Tuning a minibinder against an AbiEii/AbiGii toxin family protein

The target is a nucleotidyl transferase of the AbiEii/AbiGii toxin family, from Pseudomonadota.

Target sequence: MSSNFALKIHALLCRPYLKGRDWYDFNWYVKHRVQPNLPHLQAALLQLGPWKNERITVDMDWLRHAMMEKIASVDWNEAAMDVERFLKPAEQQSLRLWRERFFESKVESLMRRG

Starting binder: MSEAEEDFPGLAKLSPKEREKFRKVLRALQKKYGYGVATERKARRFFRKNLPKSMFEKVMAGQ

Co-folded model of the target and the binder:
Amino acid sequence: MSSNFALKIHALLCRPYLKGRDWYDFNWYVKHRVQPNLPHLQAALLQLGPWKNERITVDMDWLRHAMMEKIASVDWNEAAMDVERFLKPAEQQSLRLWRERFFESKVESLMRRG
Amino acid sequence: MSEAEEDFPGLAKLSPKEREKFRKVLRALQKKYGYGVATERKARRFFRKNLPKSMFEKVMAGQ
Repeated sequence: MSSNFALKIHALLCRPYLKGRDWYDFNWYVKHRVQPNLPHLQAALLQLGPWKNERITVDMDWLRHAMMEKIASVDWNEAAMDVERFLKPAEQQSLRLWRERFFESKVESLMRRG
Repeated sequence: MSEAEEDFPGLAKLSPKEREKFRKVLRALQKKYGYGVATERKARRFFRKNLPKSMFEKVMAGQ
């Protein structure tokens, strides 16, 4: 669902605190080759969050830059611990991969699939 | 104010004066860790320490 992915990306970028589940779900969307609905993401960014009332044009280059900056800001050990208790044991295995470079590679995969 | 209600549904239970206090504490959280950087657990702990108990219960209990 391209619009659901756009809502998830909005949460990742704009939620005033970090929910590790949002990043877990991001990985699911990238794995399943879902493309985000960029017009919906732009509308959401202009309504709520740090870009409210700003003049931005959301294309894939903008999204790549925004995602890479967000990924660099996160303590991935803490993020993994934040979500771990909400995951089934099988799902928890993927948390061992959580680090800056892992999520950077997911963003690059998203950009290549567009 | 209304932009925060989707992330903090209990915010609607606060008076205008209480919402101003909440926004001040939220800004302090963002200043300490960076916008959107504190995990949900850290954010809840920060609000427990920095909001009056009645406000914390209205906003954060059950989340």

Every structure here is a prediction, and each effect on binding is computed from those structures rather than measured.

Q: What happens when the binder's first helix gets E to K at position 3 and D to T at position 7?

A: The variant outperforms the start in silico and becomes the running best. E3 and D7 give up salt bridges to the target's K52 and R15, and the pose shifts. K3 lies against target H40, A43 and A44, its backbone hydrogen bonding to Q47, while T7 touches A11 and hydrogen bonds to H10. This new seating may explain the gain, though neither mutation can be credited alone.

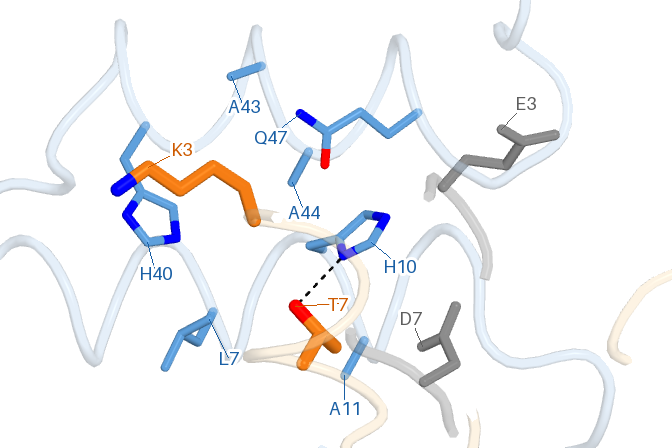
Positions 3 (E to K) and 7 (D to T) near target H10, H40 and Q47, with old side chains gray, new ones orange and target residues blue. Only one of the repeated predictions is pictured each time, with dashes for its possible hydrogen bonds; the text counts only contacts that most of the models share.

Q: How about L to V at position 26, in helix 3, with A to W at loop position 38?

A: This pair underperforms in silico. V26 still touches target P16, and W38 keeps the backbone hydrogen bond to L18 while adding contact with P16 and Y17. However, binder Y35 loses its hold on target C14, which may outweigh the added packing.

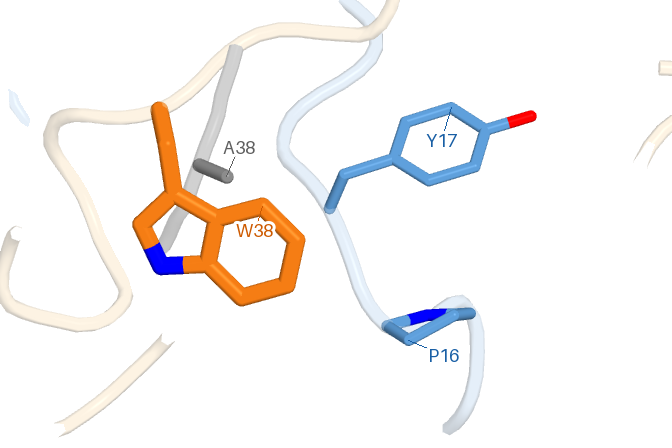
A to W at position 38, beside target P16 and Y17.

Q: What does E to Q at position 40, in helix 4, do?

A: It is predicted to destabilize the complex. Glutamine removes a negative charge near the target's D82, which sounds helpful, and still rests on Y17. But the backbone hydrogen bond to L18 disappears, apparently with nothing to replace it.

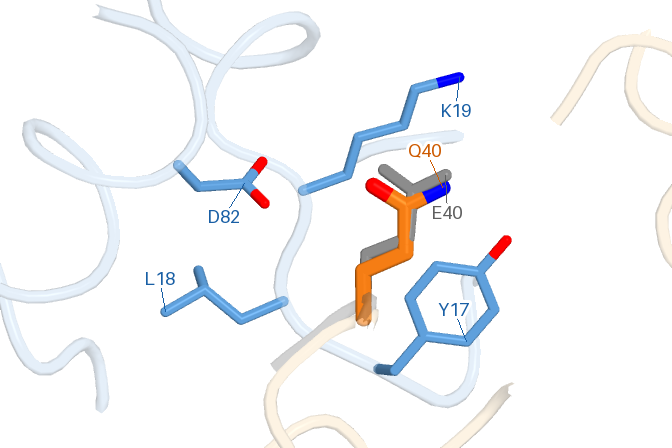
E to Q at position 40, with target Y17, L18 and D82.

Q: And Q to L at position 30 with F to R at position 47?

A: The variant underperforms badly in silico, with no reliable pose. Binder Q30, in helix 3, has no consistent target contact, while F47, in helix 4, leans on target Y17. Trading that ring for a charge could disturb the interface or the binder's fold.

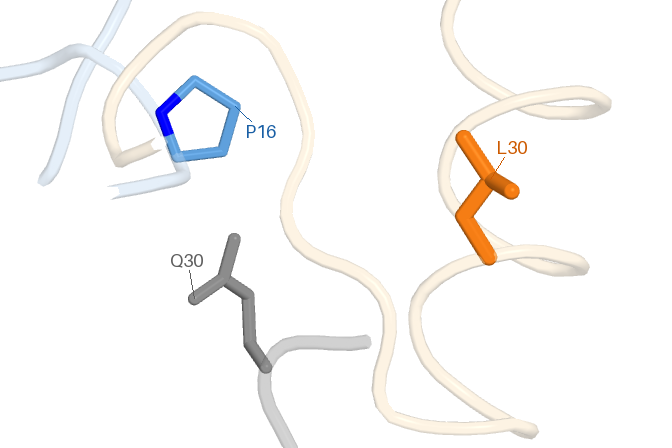
Q to L at position 30, near target P16.

Q: What comes of E to F at position 40 plus M to L at position 60, in helix 5?

A: Together they are predicted to destabilize the complex severely. In the running best, both positions border target Y17. Phenylalanine may suit the nearby charges of K19 and D82 poorly, but the model finds no convincing pose to check.

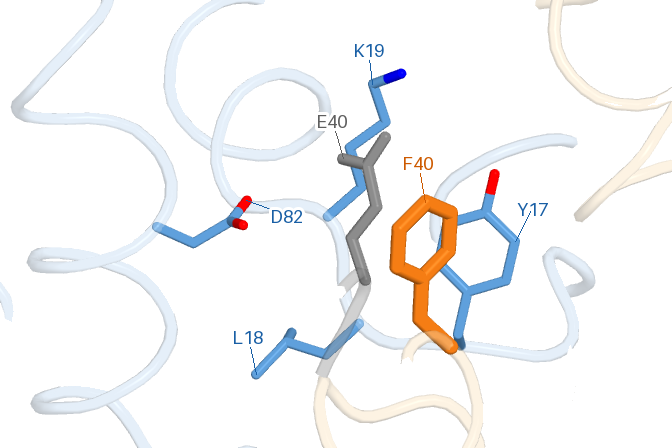
E to F at position 40, with target Y17, K19 and D82.

Q: How does the binder take A to V at position 4 and A to L at position 43?

A: It underperforms in silico. L43 touches target Y17 as alanine did, but V4 loses alanine's packing and backbone hydrogen bond with Q47 and only grazes L48. The pose moves and binder K3 leaves its patch, suggesting that the first helix is unseated.

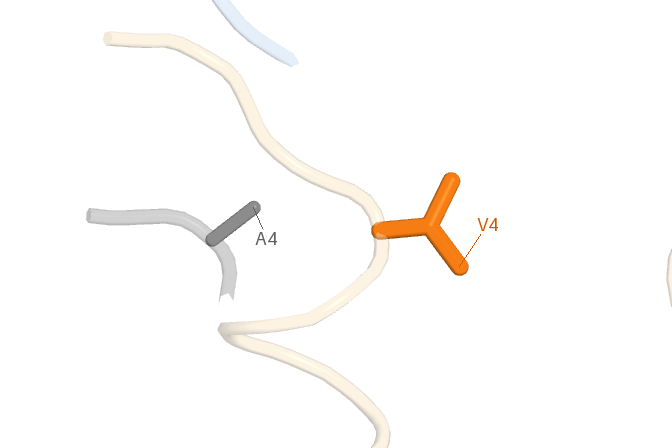
A to V at position 4 of the binder.

Q: What about M to H at position 60 alone?

A: Strong destabilization of the complex is predicted, with no trustworthy pose. M60 only brushes target Y17, so contacts hardly explain this. A flexible, nonpolar side chain may help hold the binder's own helices together.

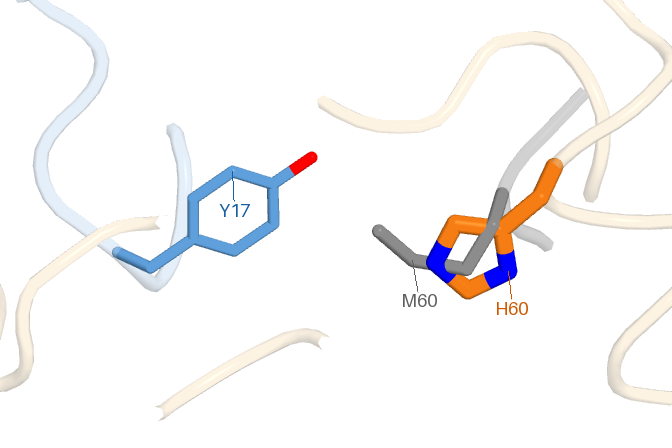
M to H at position 60, beside target Y17.

Q: What follows from A to L at position 4 and T to I at loop position 39?

A: The variant heavily underperforms in silico, and its placement is uncertain. Larger hydrophobic side chains replace A4, against target Q47, and T39, against E78. Crowding at Q47 or a poor match to the acidic E78 could be responsible.

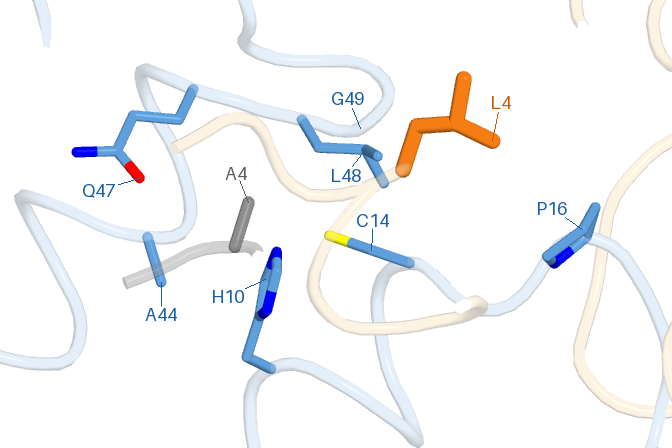
A to L at position 4, near target A44, Q47 and L48.

Q: What if we combine L to F at position 29, in helix 3, with E to R at position 40?

A: The pair is predicted to stabilize the complex substantially, giving a new running best. F29 rests on target P16, which leucine only skimmed. R40 loses the backbone bond to L18 but stretches along Y17 and K19 to form a salt bridge with D82. Binder G36 and G62 also gain backbone bonds to target K70 and K19. Turning repulsion into attraction is a plausible cause, though F29 may contribute.

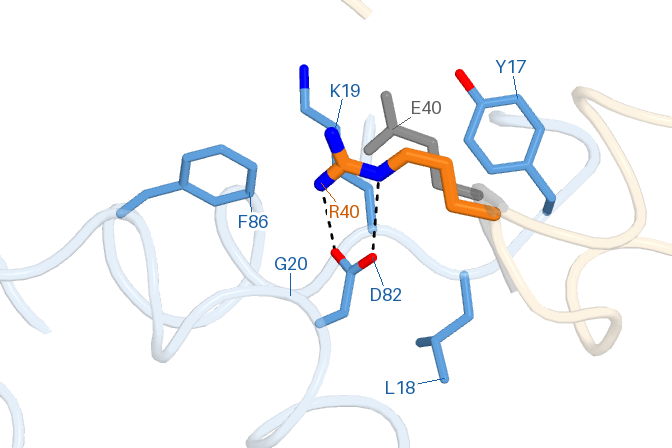
E to R at position 40, with target Y17, K19 and D82.

Q: From there, how do L to Y at position 26 and R to H at position 40 fare?

A: They underperform by a wide margin in silico. The pose shifts, and position 26 leaves target P16 for L48, G49 and the backbone of C14. The shorter, mostly neutral H40 of the binder keeps only target Y17, and losing the D82 salt bridge probably hurts.

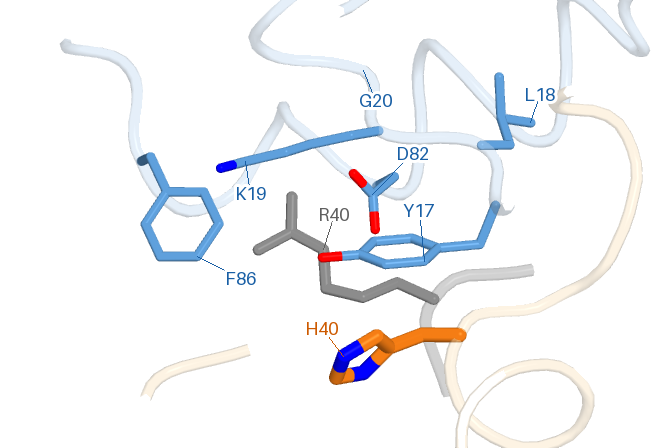
R to H at position 40, with target Y17, K19 and D82.

Q: What is the effect of L to V at position 11, in helix 2?

A: This mutation is predicted to destabilize the complex greatly. Valine loses leucine's faint touch on target L48, while binder T39 and G62 let go of target E78 and K19. Such distant changes suggest that L11 supports the binder's shape.

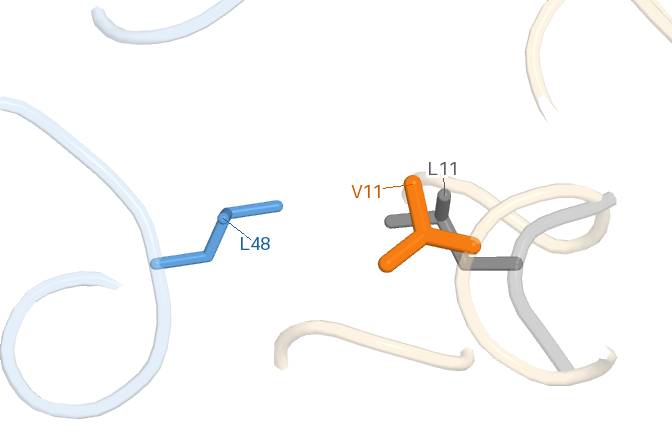
L to V at position 11, near target L48.

Q: How about K to D at position 3 with A to Q at position 4?

A: In silico, the variant underperforms sharply. D3 touches target L7 and A44 but loses H40, A43 and Q47. Q4 hydrogen bonds to Q47 without alanine's packing, and binder F8 comes away from target H10 and R15. New salt bridges from binder E6 to target K8 and R15 apparently cannot compensate.

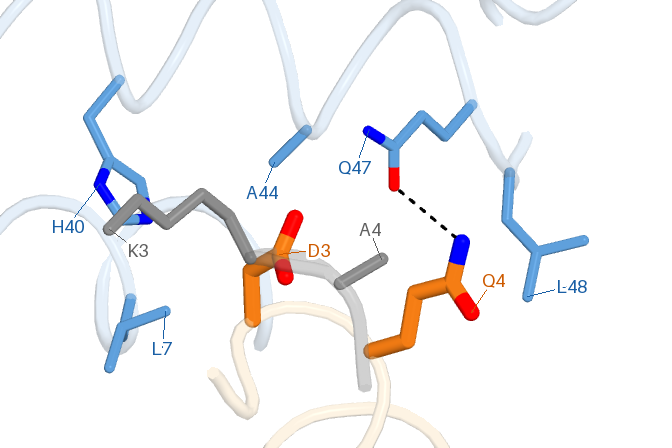
K to D at position 3 and A to Q at position 4, with target L7, A44 and Q47.

Q: What does M to W at position 60 bring?

A: It underperforms in silico. Tryptophan sits against target Y17 just as methionine does, and binder Q63 gains a hydrogen bond to that tyrosine. The contacts leave the decline unexplained.

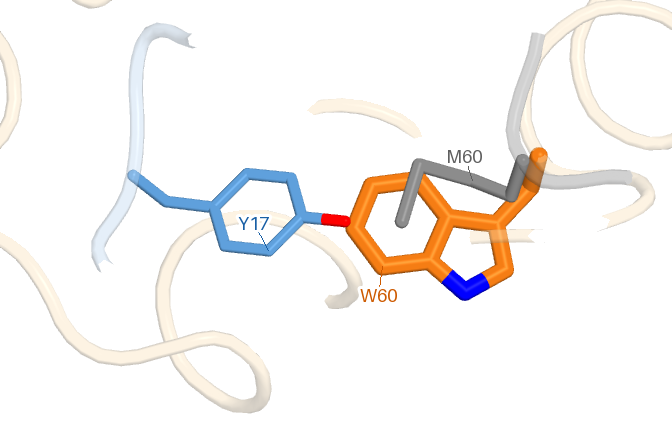
M to W at position 60, beside target Y17.

Q: And A to S at position 4?

A: One added hydroxyl is predicted to destabilize the complex markedly. S4 keeps target L48 but loses Q47, and binder F8 again leaves H10 and R15 as E6 pairs with target K8. This spot seems to need something both small and nonpolar.

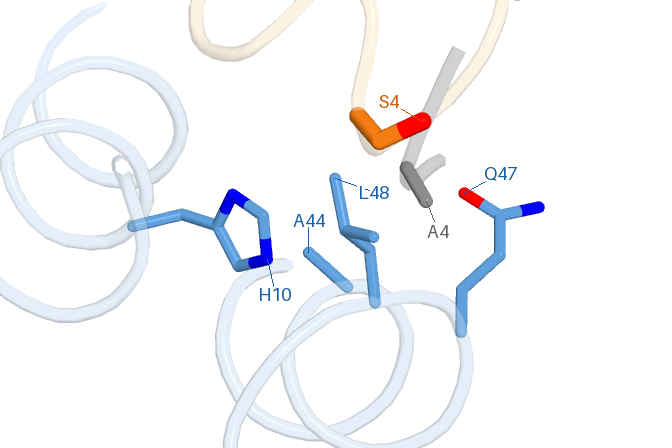
A to S at position 4, with target Q47 and L48.

Q: What happens with Y to E at loop position 35 and R to M at position 40?

A: The variant falls far behind, underperforming in silico without a dependable pose. Y35 lies against target C14 and P50 and hydrogen bonds to the C14 backbone. Glutamate lacks its ring, and methionine cannot form R40's salt bridge to D82, so two likely anchors go at once.

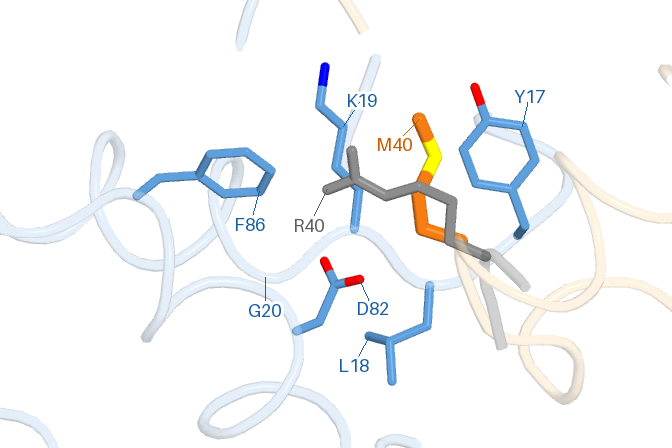
R to M at position 40, with target Y17, K19 and D82.

Q: What about E to M at position 6 with F to Y at loop position 8?

A: A large destabilization of the complex is predicted, and no pose is credible. E6 only skims target L7 and H40, whereas F8 nestles among H10, R15 and L48. A hydroxyl may not fit there, although M6 could share the blame.

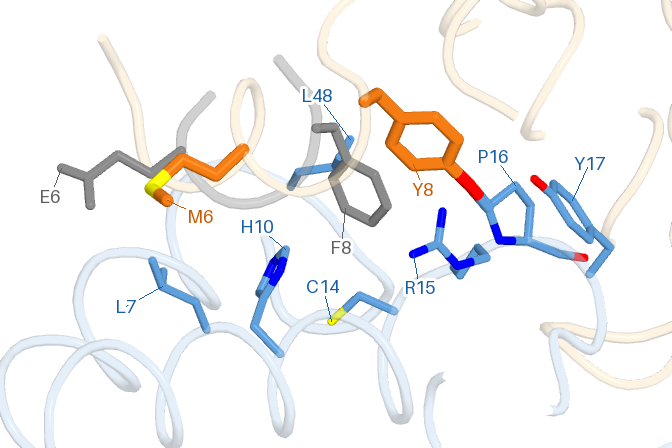
E to M at position 6 and F to Y at position 8, with target L7, H10, R15 and L48.

Q: How do F to E at position 29 and A to V at position 43 turn out?

A: They underperform severely in silico, leaving the pose unresolved. F29 rests on target P16 and binder A43 on Y17. A charge in place of the ring, or a branched valine within helix 4, could upset this packing.

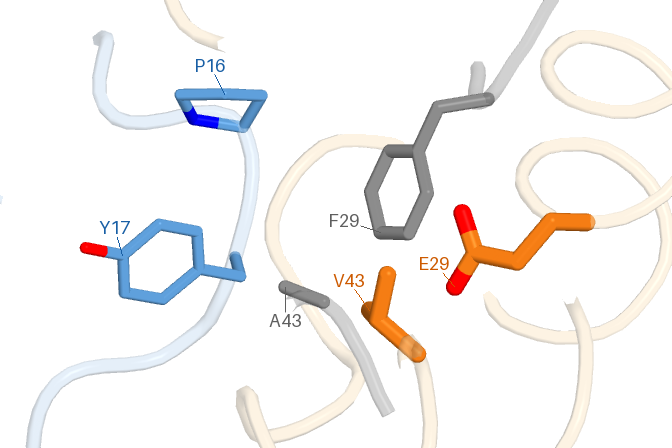
F to E at position 29 and A to V at position 43, beside target P16 and Y17.

Q: What does E to Q at position 6 do?

A: It is predicted to stabilize the complex and becomes the running best. Q6 settles against target L7, which glutamate only grazed, although binder F29 loses contact with P16. A neutral amide plausibly suits a leucine neighbor better than a charge does.

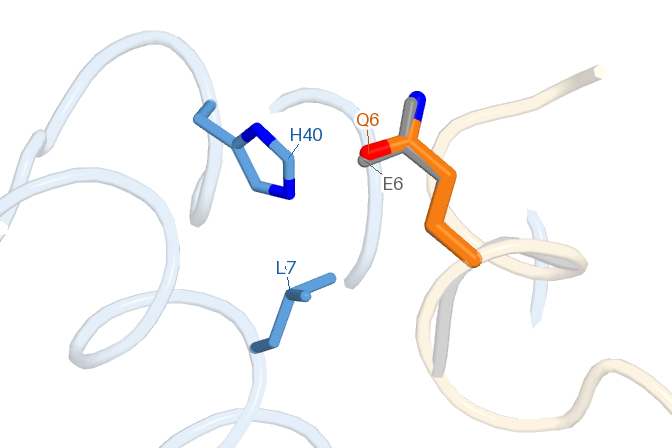
E to Q at position 6, with target L7 and H40.

That variant is the best overall. It carries K3, Q6, T7, F29 and R40, has a confidently predicted interface, and far outperforms the start in silico.

Final binder: MSKAEQTFPGLAKLSPKEREKFRKVLRAFQKKYGYGVATRRKARRFFRKNLPKSMFEKVMAGQ

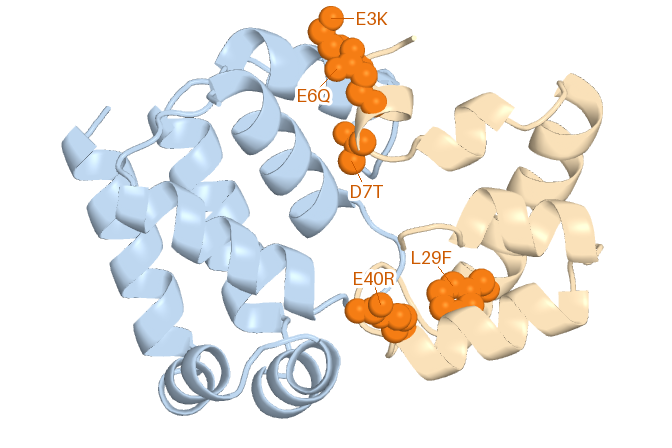
The final complex, with the target pale blue, the binder pale orange and the mutated side chains as orange spheres.

So what does this target want? Near the binder's N terminus, the predictions favor a long lysine at position 3 across target H40, A43 and A44, alanine at 4 against Q47 and L48, neutral glutamine at 6 beside L7, threonine at 7 hydrogen bonding to H10, and phenylalanine at 8 among H10, R15 and L48.

Along the target's loop, they favor nonpolar packing from binder L26 on P16 and from A43 and M60 on Y17. Binder Y35 holds C14, the backbones of G36 and A38 bond to P16 and L18, and a long, positive arginine at 40 reaches D82. Several of these preferences rest on paired mutations and are less certain.

The predictions argue against larger or polar side chains at position 4, losing the positive charge at 40, shortening L11, and putting rings at 60. Even residues that hardly touch the target can be costly to change.